The target was YunG, from Gammaproteobacteria (possibly a single domain of the protein): MKPSIDDVLKALQESWSLESTEEPENWTPSNPSRGQCGISSLIINDYFGGKLVLWKVFLRGEQVGFHYSNELPGGTPFDSTGDQFWESEELKEPSPFERPDKPPKNGAERYLNLSNLVRSKLENYRAEVKVST

The starting binder was a 118-residue nanobody (VHH): ELQLVESGGGLVQAGGSLTVSCAASGFTLSLYTMGWSRQAPGKERELVAYIKSTGGTYYEDTVKGRFTISRDNAKNTLYLQMNSLKPEDTAMYYCARILLRYKIADYWGQGTQVTVSG

Modelled complex:
């Protein structure tokens, strides 16, 4: 059985850590999705396909970075890490694009490690269902 | 299909208390930022409170200390406990799944009316 998007989101939320973030200086246990958007969007895409969506991040009118989210097949937007941002940060100018065929240049190790943790969590969820039947 | 169904609204005297509920179906409520908005007659809809997947809560200044947002994950239900109600709290209350960074809801219900008299 293929995992639901809620299963994958749950696995992501349980797996985000200081080791998986690209912003270790801004990461806290109370904001665990901080700095996780690039690799999390790739993992959502691994399971569900569709497109990636690139955003510009602004602070007080100046662009300070980028954010990634997903467009699922059929065009439905999905943002597993959208709650990471501080109130003063604004997202603008979404740009959908096809996922490149190449592995990520930055964060490949973090991507692989997080992907492995998510897969392990999903396997554990399936094992729990088999035991209860 | 995702659904949000509010209930528990009604008429209450000023100074009284009321709890409104929102039953969610089609998704796991605890994985998302969930919130309550309200719209009074002739006013813009305003975000009142939200709870993040991590459990962190936020309240609009005019309700802080009087309202409490909570959830029951086993029942997949969101709550808003409203105490010390004032006539200016009279509004249609909407449950919503919140996209915080865009300050919008991607899903919301039909609302439940709360009327505070006196």
């Amino acid at each position: 059985m293929k995992p639901s998007i809620d299963d994958v989101l749950k696995a992501l939320q349980e797996s985000w850590s200081l080791e998986s973030t690209e912003e270790p200086e801004n990461w806290t246990p109370s904001n665990p999705s901080r700095g996780q958007c690039g690799i999390s969007s790739l993992i959502i895409n691994d399971y569900f396909g569709g497109k990636l969506v690139l955003w510009k991040v602004f602070l007080r009118g100046e662009q300070v970075g980028f954010h990634y989210s997903n467009e699922l097949p059929g065009g439905t937007p999905f943002d597993s890490t959208g709650d990471q941002f501080w109130e003063s940060e604004e997202l603008k100018e979404p740009s959908p694009f096809e996922r490149p065929d190449k592995p990520p240049k930055n964060g490949a190790e973090r991507y692989l490690n997080l992907s492995n943790l998510v897969r392990s969590k999903l396997e554990n969820y399936r094992a729990e269902v088999k035991v209860s039947t | 299909e995702l659904q949000l169904v509010e209930s528990g609204g009604g008429l209450v005297q000023a100074g009284g208390s009321l709890t409104v509920s929102c039953a969610a179906s089609g998704f796991t409520l605890s994985l998302y930022t969930m919130g309550w908005s309200r719209q009074a007659p002739g006013k813009e809809r305003e975000l009142v409170a939200y709870i993040k997947s991590t459990g962190g809560t936020y309240y609009e200044d005019t309700v802080k200390g009087r309202f409490t947002i909570s959830r029951d994950n086993a029942k997949n239900t969101l709550y808003l406990q409203m105490n010390s109600l004032k006539p200016e709290d009279t509004a249609m209350y909407y449950c919503a799944r919140i996209l915080l960074r865009y300050k919008i809801a991607d899903y919301w219900g039909q609302g439940t009316q709360v009327t505070v008299s006196g």

The site comprised a helical face of the target (I5, D6, L9, K10, Q13), a group of strand residues (including W55, S69, N70, P77, F78 and L91) and loops carrying P32, F85 and the acidic D79, D83 and E87. Binder CDR1 lay against the helix, CDR2 against the loops, and CDR3 around target W55 and L91. Both chains are numbered sequentially, without an antibody numbering scheme. All structures and outcomes described here were computed, and none was measured. Each mutant was compared with its parent, the best design up to that point.

R101→W replaced a CDR3 arginine that rested on target F85 and L91 and hydrogen-bonded to the backbone of target E89. The mutant scored below the parent and was set aside. No reliable binding mode was predicted for it, possibly because the rigid indole could not fit where the flexible arginine had.

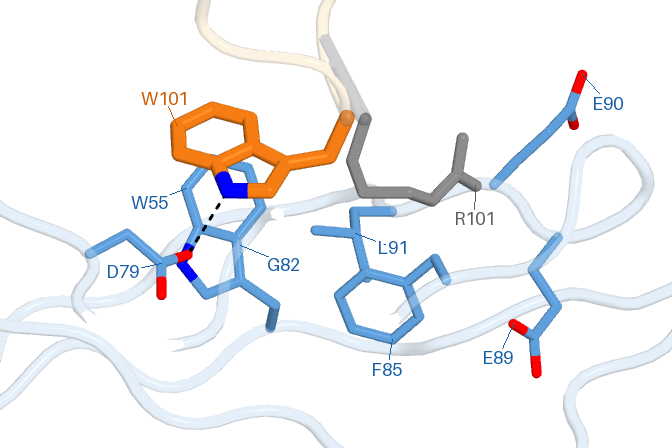
R101→W is shown near target W55, F85, E89 and L91, with the old side chain in gray, the new one in orange and target residues in blue. Here and below, any dashes link polar atoms that lie close in one sampled model; only those that persist from model to model count as bonds in the text.

T28→I altered a CDR1 threonine that hydrogen-bonded to target D6 through both backbone and side chain. This mutant scored above the parent and took its place. I28 kept the backbone bond and packed against D6, which suggested that the hydroxyl was dispensable and that a branched nonpolar group suited this part of the helix.

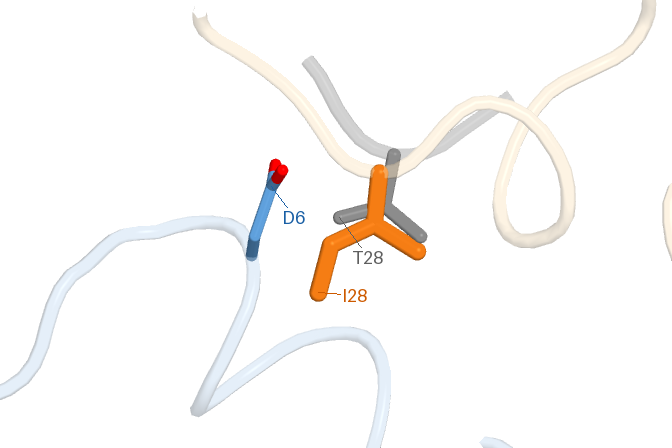
T28→I is shown beside target D6.

L31→E put a carboxylate in place of a CDR1 leucine that lay against target D6, L9 and K10 and made a backbone hydrogen bond to Q13. It scored far below the parent, and the complex could not be modelled with confidence. Glutamate probably removed nonpolar cover from target L9 while bringing a like charge close to D6.

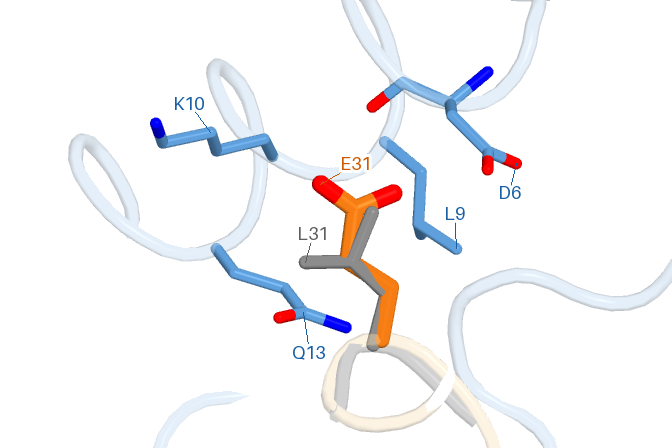
L31→E is overlaid on the parent's pose, with target D6, L9, K10 and Q13.

Y58→R changed a CDR2 tyrosine that only grazed target E87. Scoring above the parent, the mutant was carried forward with both I28 and R58. The arginine packed against E87 and formed a salt bridge with it. The gain likely came from turning a marginal contact into a charge pair with this acidic loop.

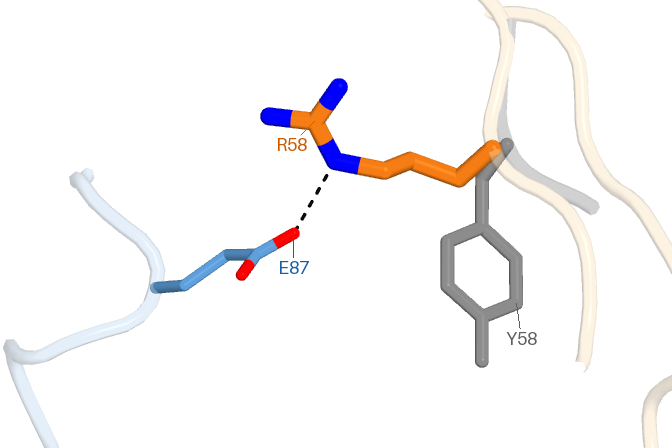
Y58→R is shown beside target E87.

Y32→F removed the hydroxyl from a CDR1 tyrosine that hydrogen-bonded to target D6 and contacted D6, L9 and F78. The result scored far below the parent and had no dependable pose. Because the ring was retained, the loss pointed to the hydroxyl, and presumably its bond to D6, as important for seating CDR1.

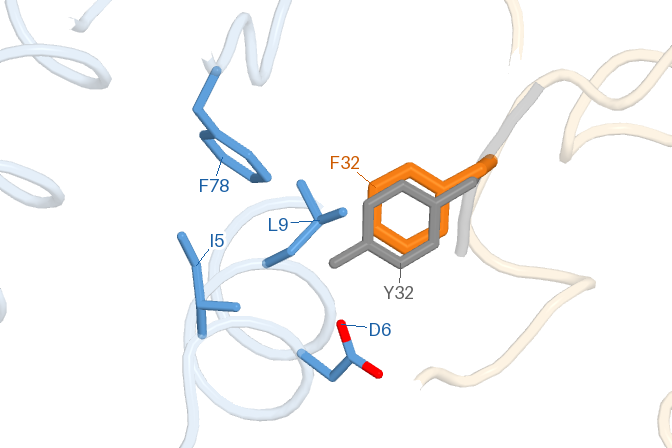
Y32→F is shown among target I5, D6, L9 and F78.

F27→Y added a hydroxyl to a CDR1 phenylalanine at the fringe of the interface, in faint contact with target D6. This mutant scored far below the parent, and its placement on the target was uncertain. So slight a contact did not explain the drop, although an effect on the shape of CDR1 was possible.

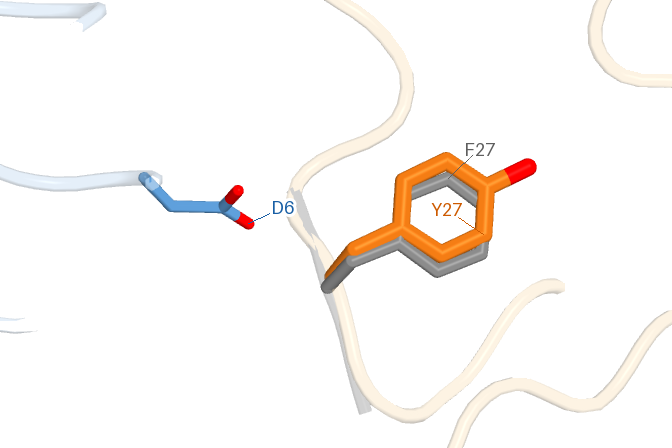
F27→Y is shown near target D6.

Y32→M exchanged the tyrosine that bonded to target D6 and touched L9 and F78 for a flexible thioether. The mutant scored far below the parent. As with phenylalanine, no convincing complex emerged, suggesting that hydrophobic bulk alone could not stand in for a ring bearing a hydrogen-bond donor.

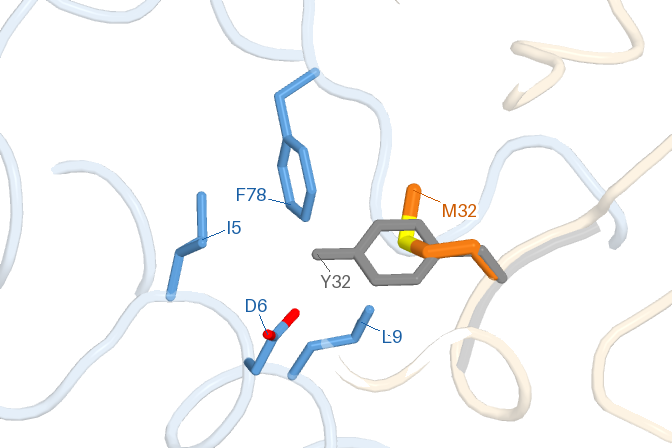
Y32→M is shown with target I5, D6, L9 and F78.

L100→K introduced a positive charge at a CDR3 leucine that leaned on target D83. It scored below the parent. The lysine lay against target W55 and L91 instead of pairing with D83, and the pose shifted. Binder R101 traded its hydrogen bond to the backbone of target G82 for one to that of W86, binder K52 lost its bond to the D83 backbone, and binder Y32 no longer packed against D6. The cost seemed to lie in this rearrangement, which reached all three CDRs.

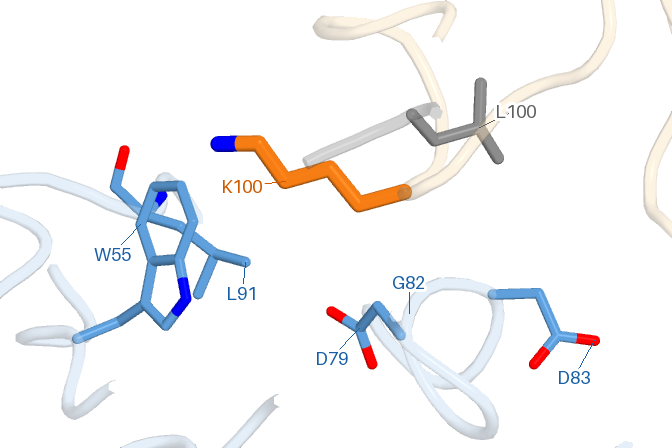
L100→K is shown with target W55, D79, G82, D83 and L91.

T54→V swapped a hydroxyl for a methyl group on a CDR2 threonine that touched target P32. The mutant scored about level with the parent, so T54 was retained. Valine made the same contact, as expected if shape mattered more than polarity against the proline ring. Binder L99 and L100 lost their respective contacts with target P77 and D83, at no evident net cost.

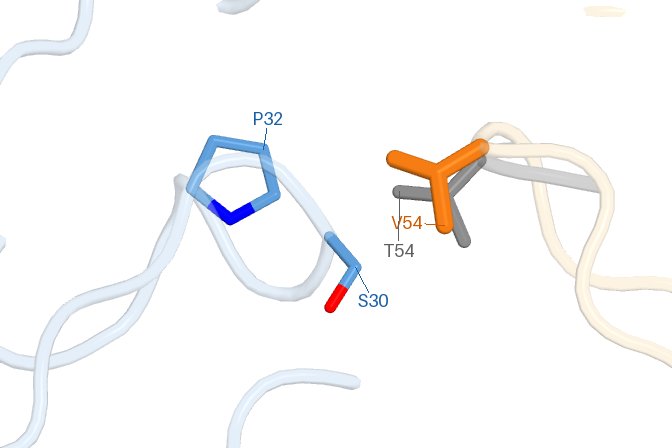
T54→V is shown beside target S30 and P32.

L31→I moved the branch point of the leucine that covered target D6, L9 and K10. The isomer scored below the parent. I31 kept those contacts and the backbone bond to Q13, and added packing against Q13. Elsewhere, binder R101 gained a salt bridge with target D79 but lost its bond to G82, while binder Y32 and L99 parted from target F78 and P77. Branching nearer the backbone may have nudged the rest of the interface out of its preferred fit.

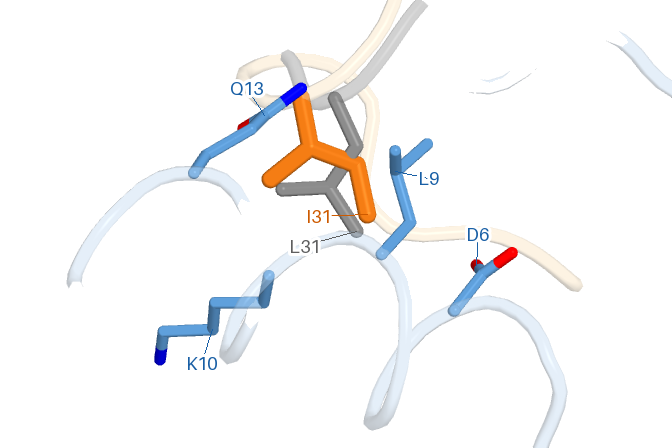
L31→I is shown against target D6, L9, K10 and Q13.

Y102→W enlarged a CDR3 tyrosine that, in this parent, sat against target W55 and P77. The substitution scored below the parent. Tryptophan packed only against W55, and the binder also lost the L99 contact with P77 and the bonds from K52 and R101 to the target backbone. The larger ring probably kept the surrounding residues from settling as closely.

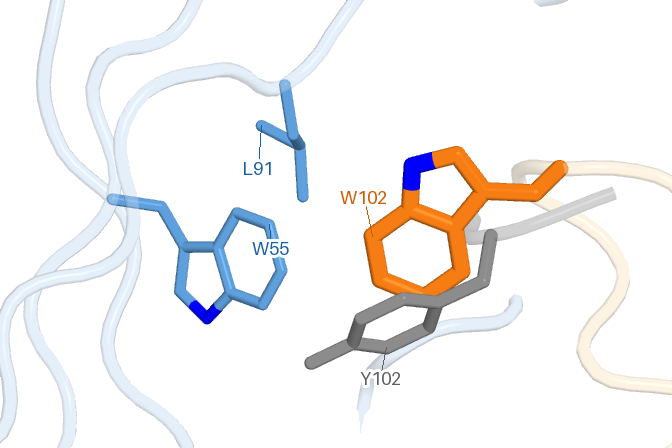
Y102→W is shown with target W55 and L91, with the parent overlaid on the mutant's pose.

L31→H placed an imidazole where leucine met target D6, L9 and K10. This mutant scored far below the parent and yielded no trustworthy pose. A flat, polar ring was presumably a poor match for target L9 and the aliphatic stem of K10.

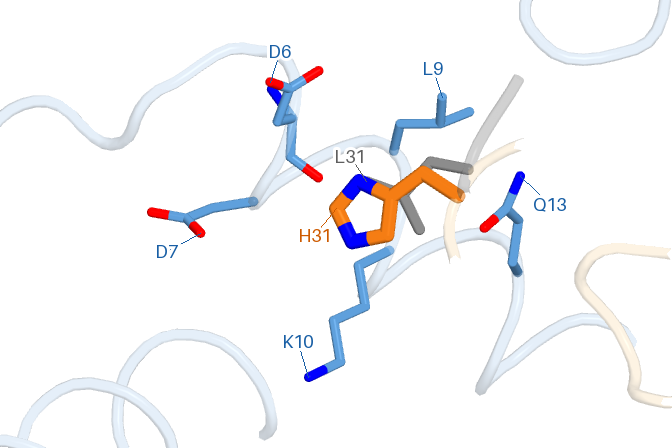
L31→H is shown with target D6, D7, L9, K10 and Q13.

L31→D replaced the same helix-facing leucine with an acid of similar shape. It scored far below the parent, with no well-defined position on the target. Together with the glutamate and histidine mutants, this implied a need for nonpolar character at position 31, with repulsion from target D6 a possible further penalty for the acids.

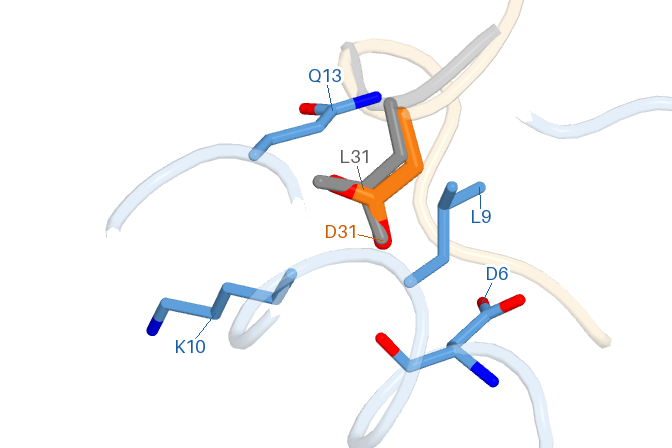
L31→D is overlaid on the parent's pose, beside target D6, L9, K10 and Q13.

R101→T shortened the CDR3 arginine, which in this parent stretched across target W55, G82, F85 and L91 and hydrogen-bonded to the G82 backbone. The mutant scored far above the parent and succeeded it, retaining I28 and R58. T101 still packed against W55 and L91 and formed a hydrogen bond to target D79. Binder Y102 gained a bond to the backbone of target N70, whereas binder I28 and Y32 lost their packing against D6 and F78, respectively. A compact side chain probably let CDR3 seat better on the strands, a reading consistent with the poorer result for tryptophan.

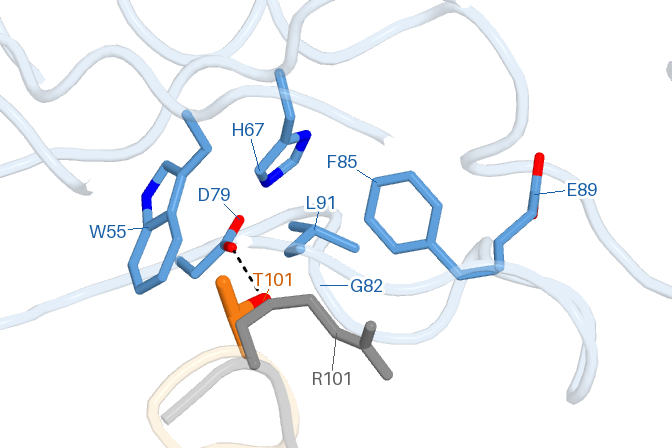
R101→T is shown among target W55, D79, G82, F85 and L91.

Y32→N substituted a small amide for the tyrosine, which now bonded to target D6 and packed against D6 and L9. The mutant scored below its parent. N32 merely brushed L9 and made no bond to D6, although binder I28 regained its packing there. Asparagine was probably too short to do either of the tyrosine's jobs. The drop was milder than for phenylalanine or methionine, but those mutants had a different parent.

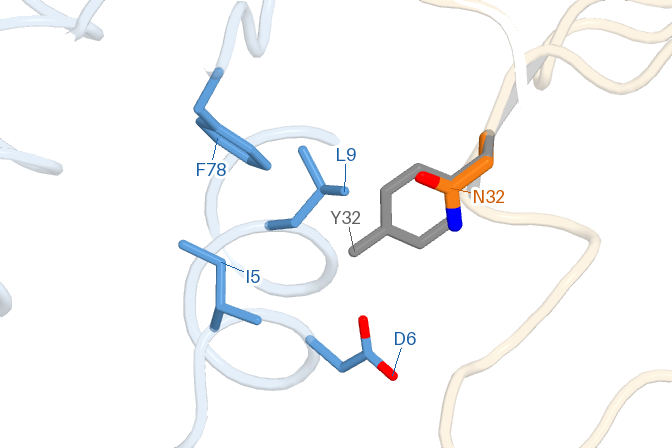
Y32→N is shown with target I5, D6, L9 and F78.

Y32→K set a long, positively charged side chain in place of the tyrosine that engaged target D6 and L9. It scored far below the parent. Lysine nevertheless formed a salt bridge with D6 and touched L9, so the contacts alone did not account for the loss. A flexible chain with a charge that is costly to desolvate may have been a poor substitute for a rigid, neutral phenol.

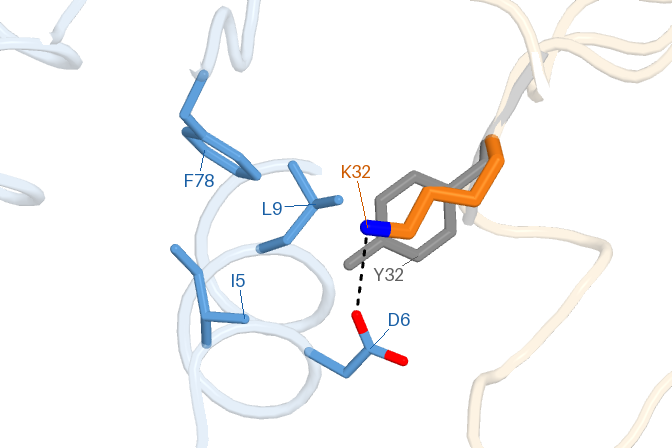
Y32→K is shown among target I5, D6, L9 and F78.

The best design overall, T28→I + Y58→R + R101→T, scored far above the starting nanobody and had a confidently predicted interface. Its sequence was: ELQLVESGGGLVQAGGSLTVSCAASGFILSLYTMGWSRQAPGKERELVAYIKSTGGTRYEDTVKGRFTISRDNAKNTLYLQMNSLKPEDTAMYYCARILLTYKIADYWGQGTQVTVSG

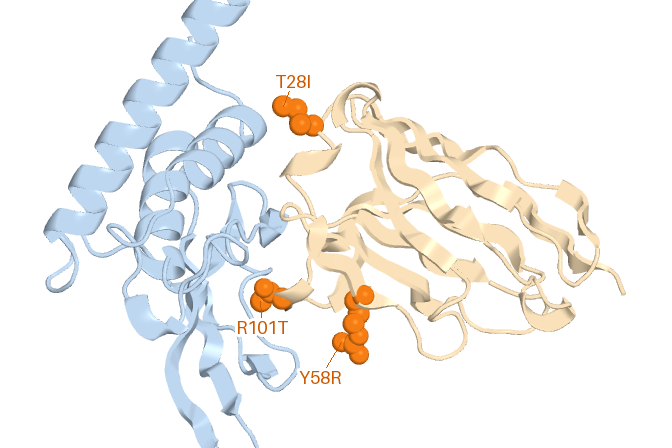
The whole final complex is shown with the target in pale blue, the binder in pale orange and the side chains that differ from the start as orange spheres.

Against the target helix, the predictions favored leucine at binder position 31, covering D6, L9 and K10, and tyrosine at 32, combining ring packing with a hydrogen bond to D6. Every replacement tried at either position scored below its parent. Isoleucine was preferred to threonine at 28, and phenylalanine to tyrosine at 27. Against the target loops, the favored CDR2 carried arginine at 58 to pair with E87, while binder K52 and S53, which were not varied, hydrogen-bonded to D83. Either threonine or valine served at 54, against target P32.

In CDR3, the predictions favored a small hydroxyl-bearing residue, threonine, at 101, touching target W55 and L91 and bonding to D79. It was flanked by leucine at 100, against target D83, and tyrosine at 102, which lay on target W55, S69 and P77 and bonded to S69 and the N70 backbone. The predictions disfavored acidic or polar residues at 31, tryptophan at 101 or 102, and lysine at 32 or 100. A nearby target carboxylate was thus not reason enough to add a positive charge, which helped only at position 58, where the original residue had made little contact.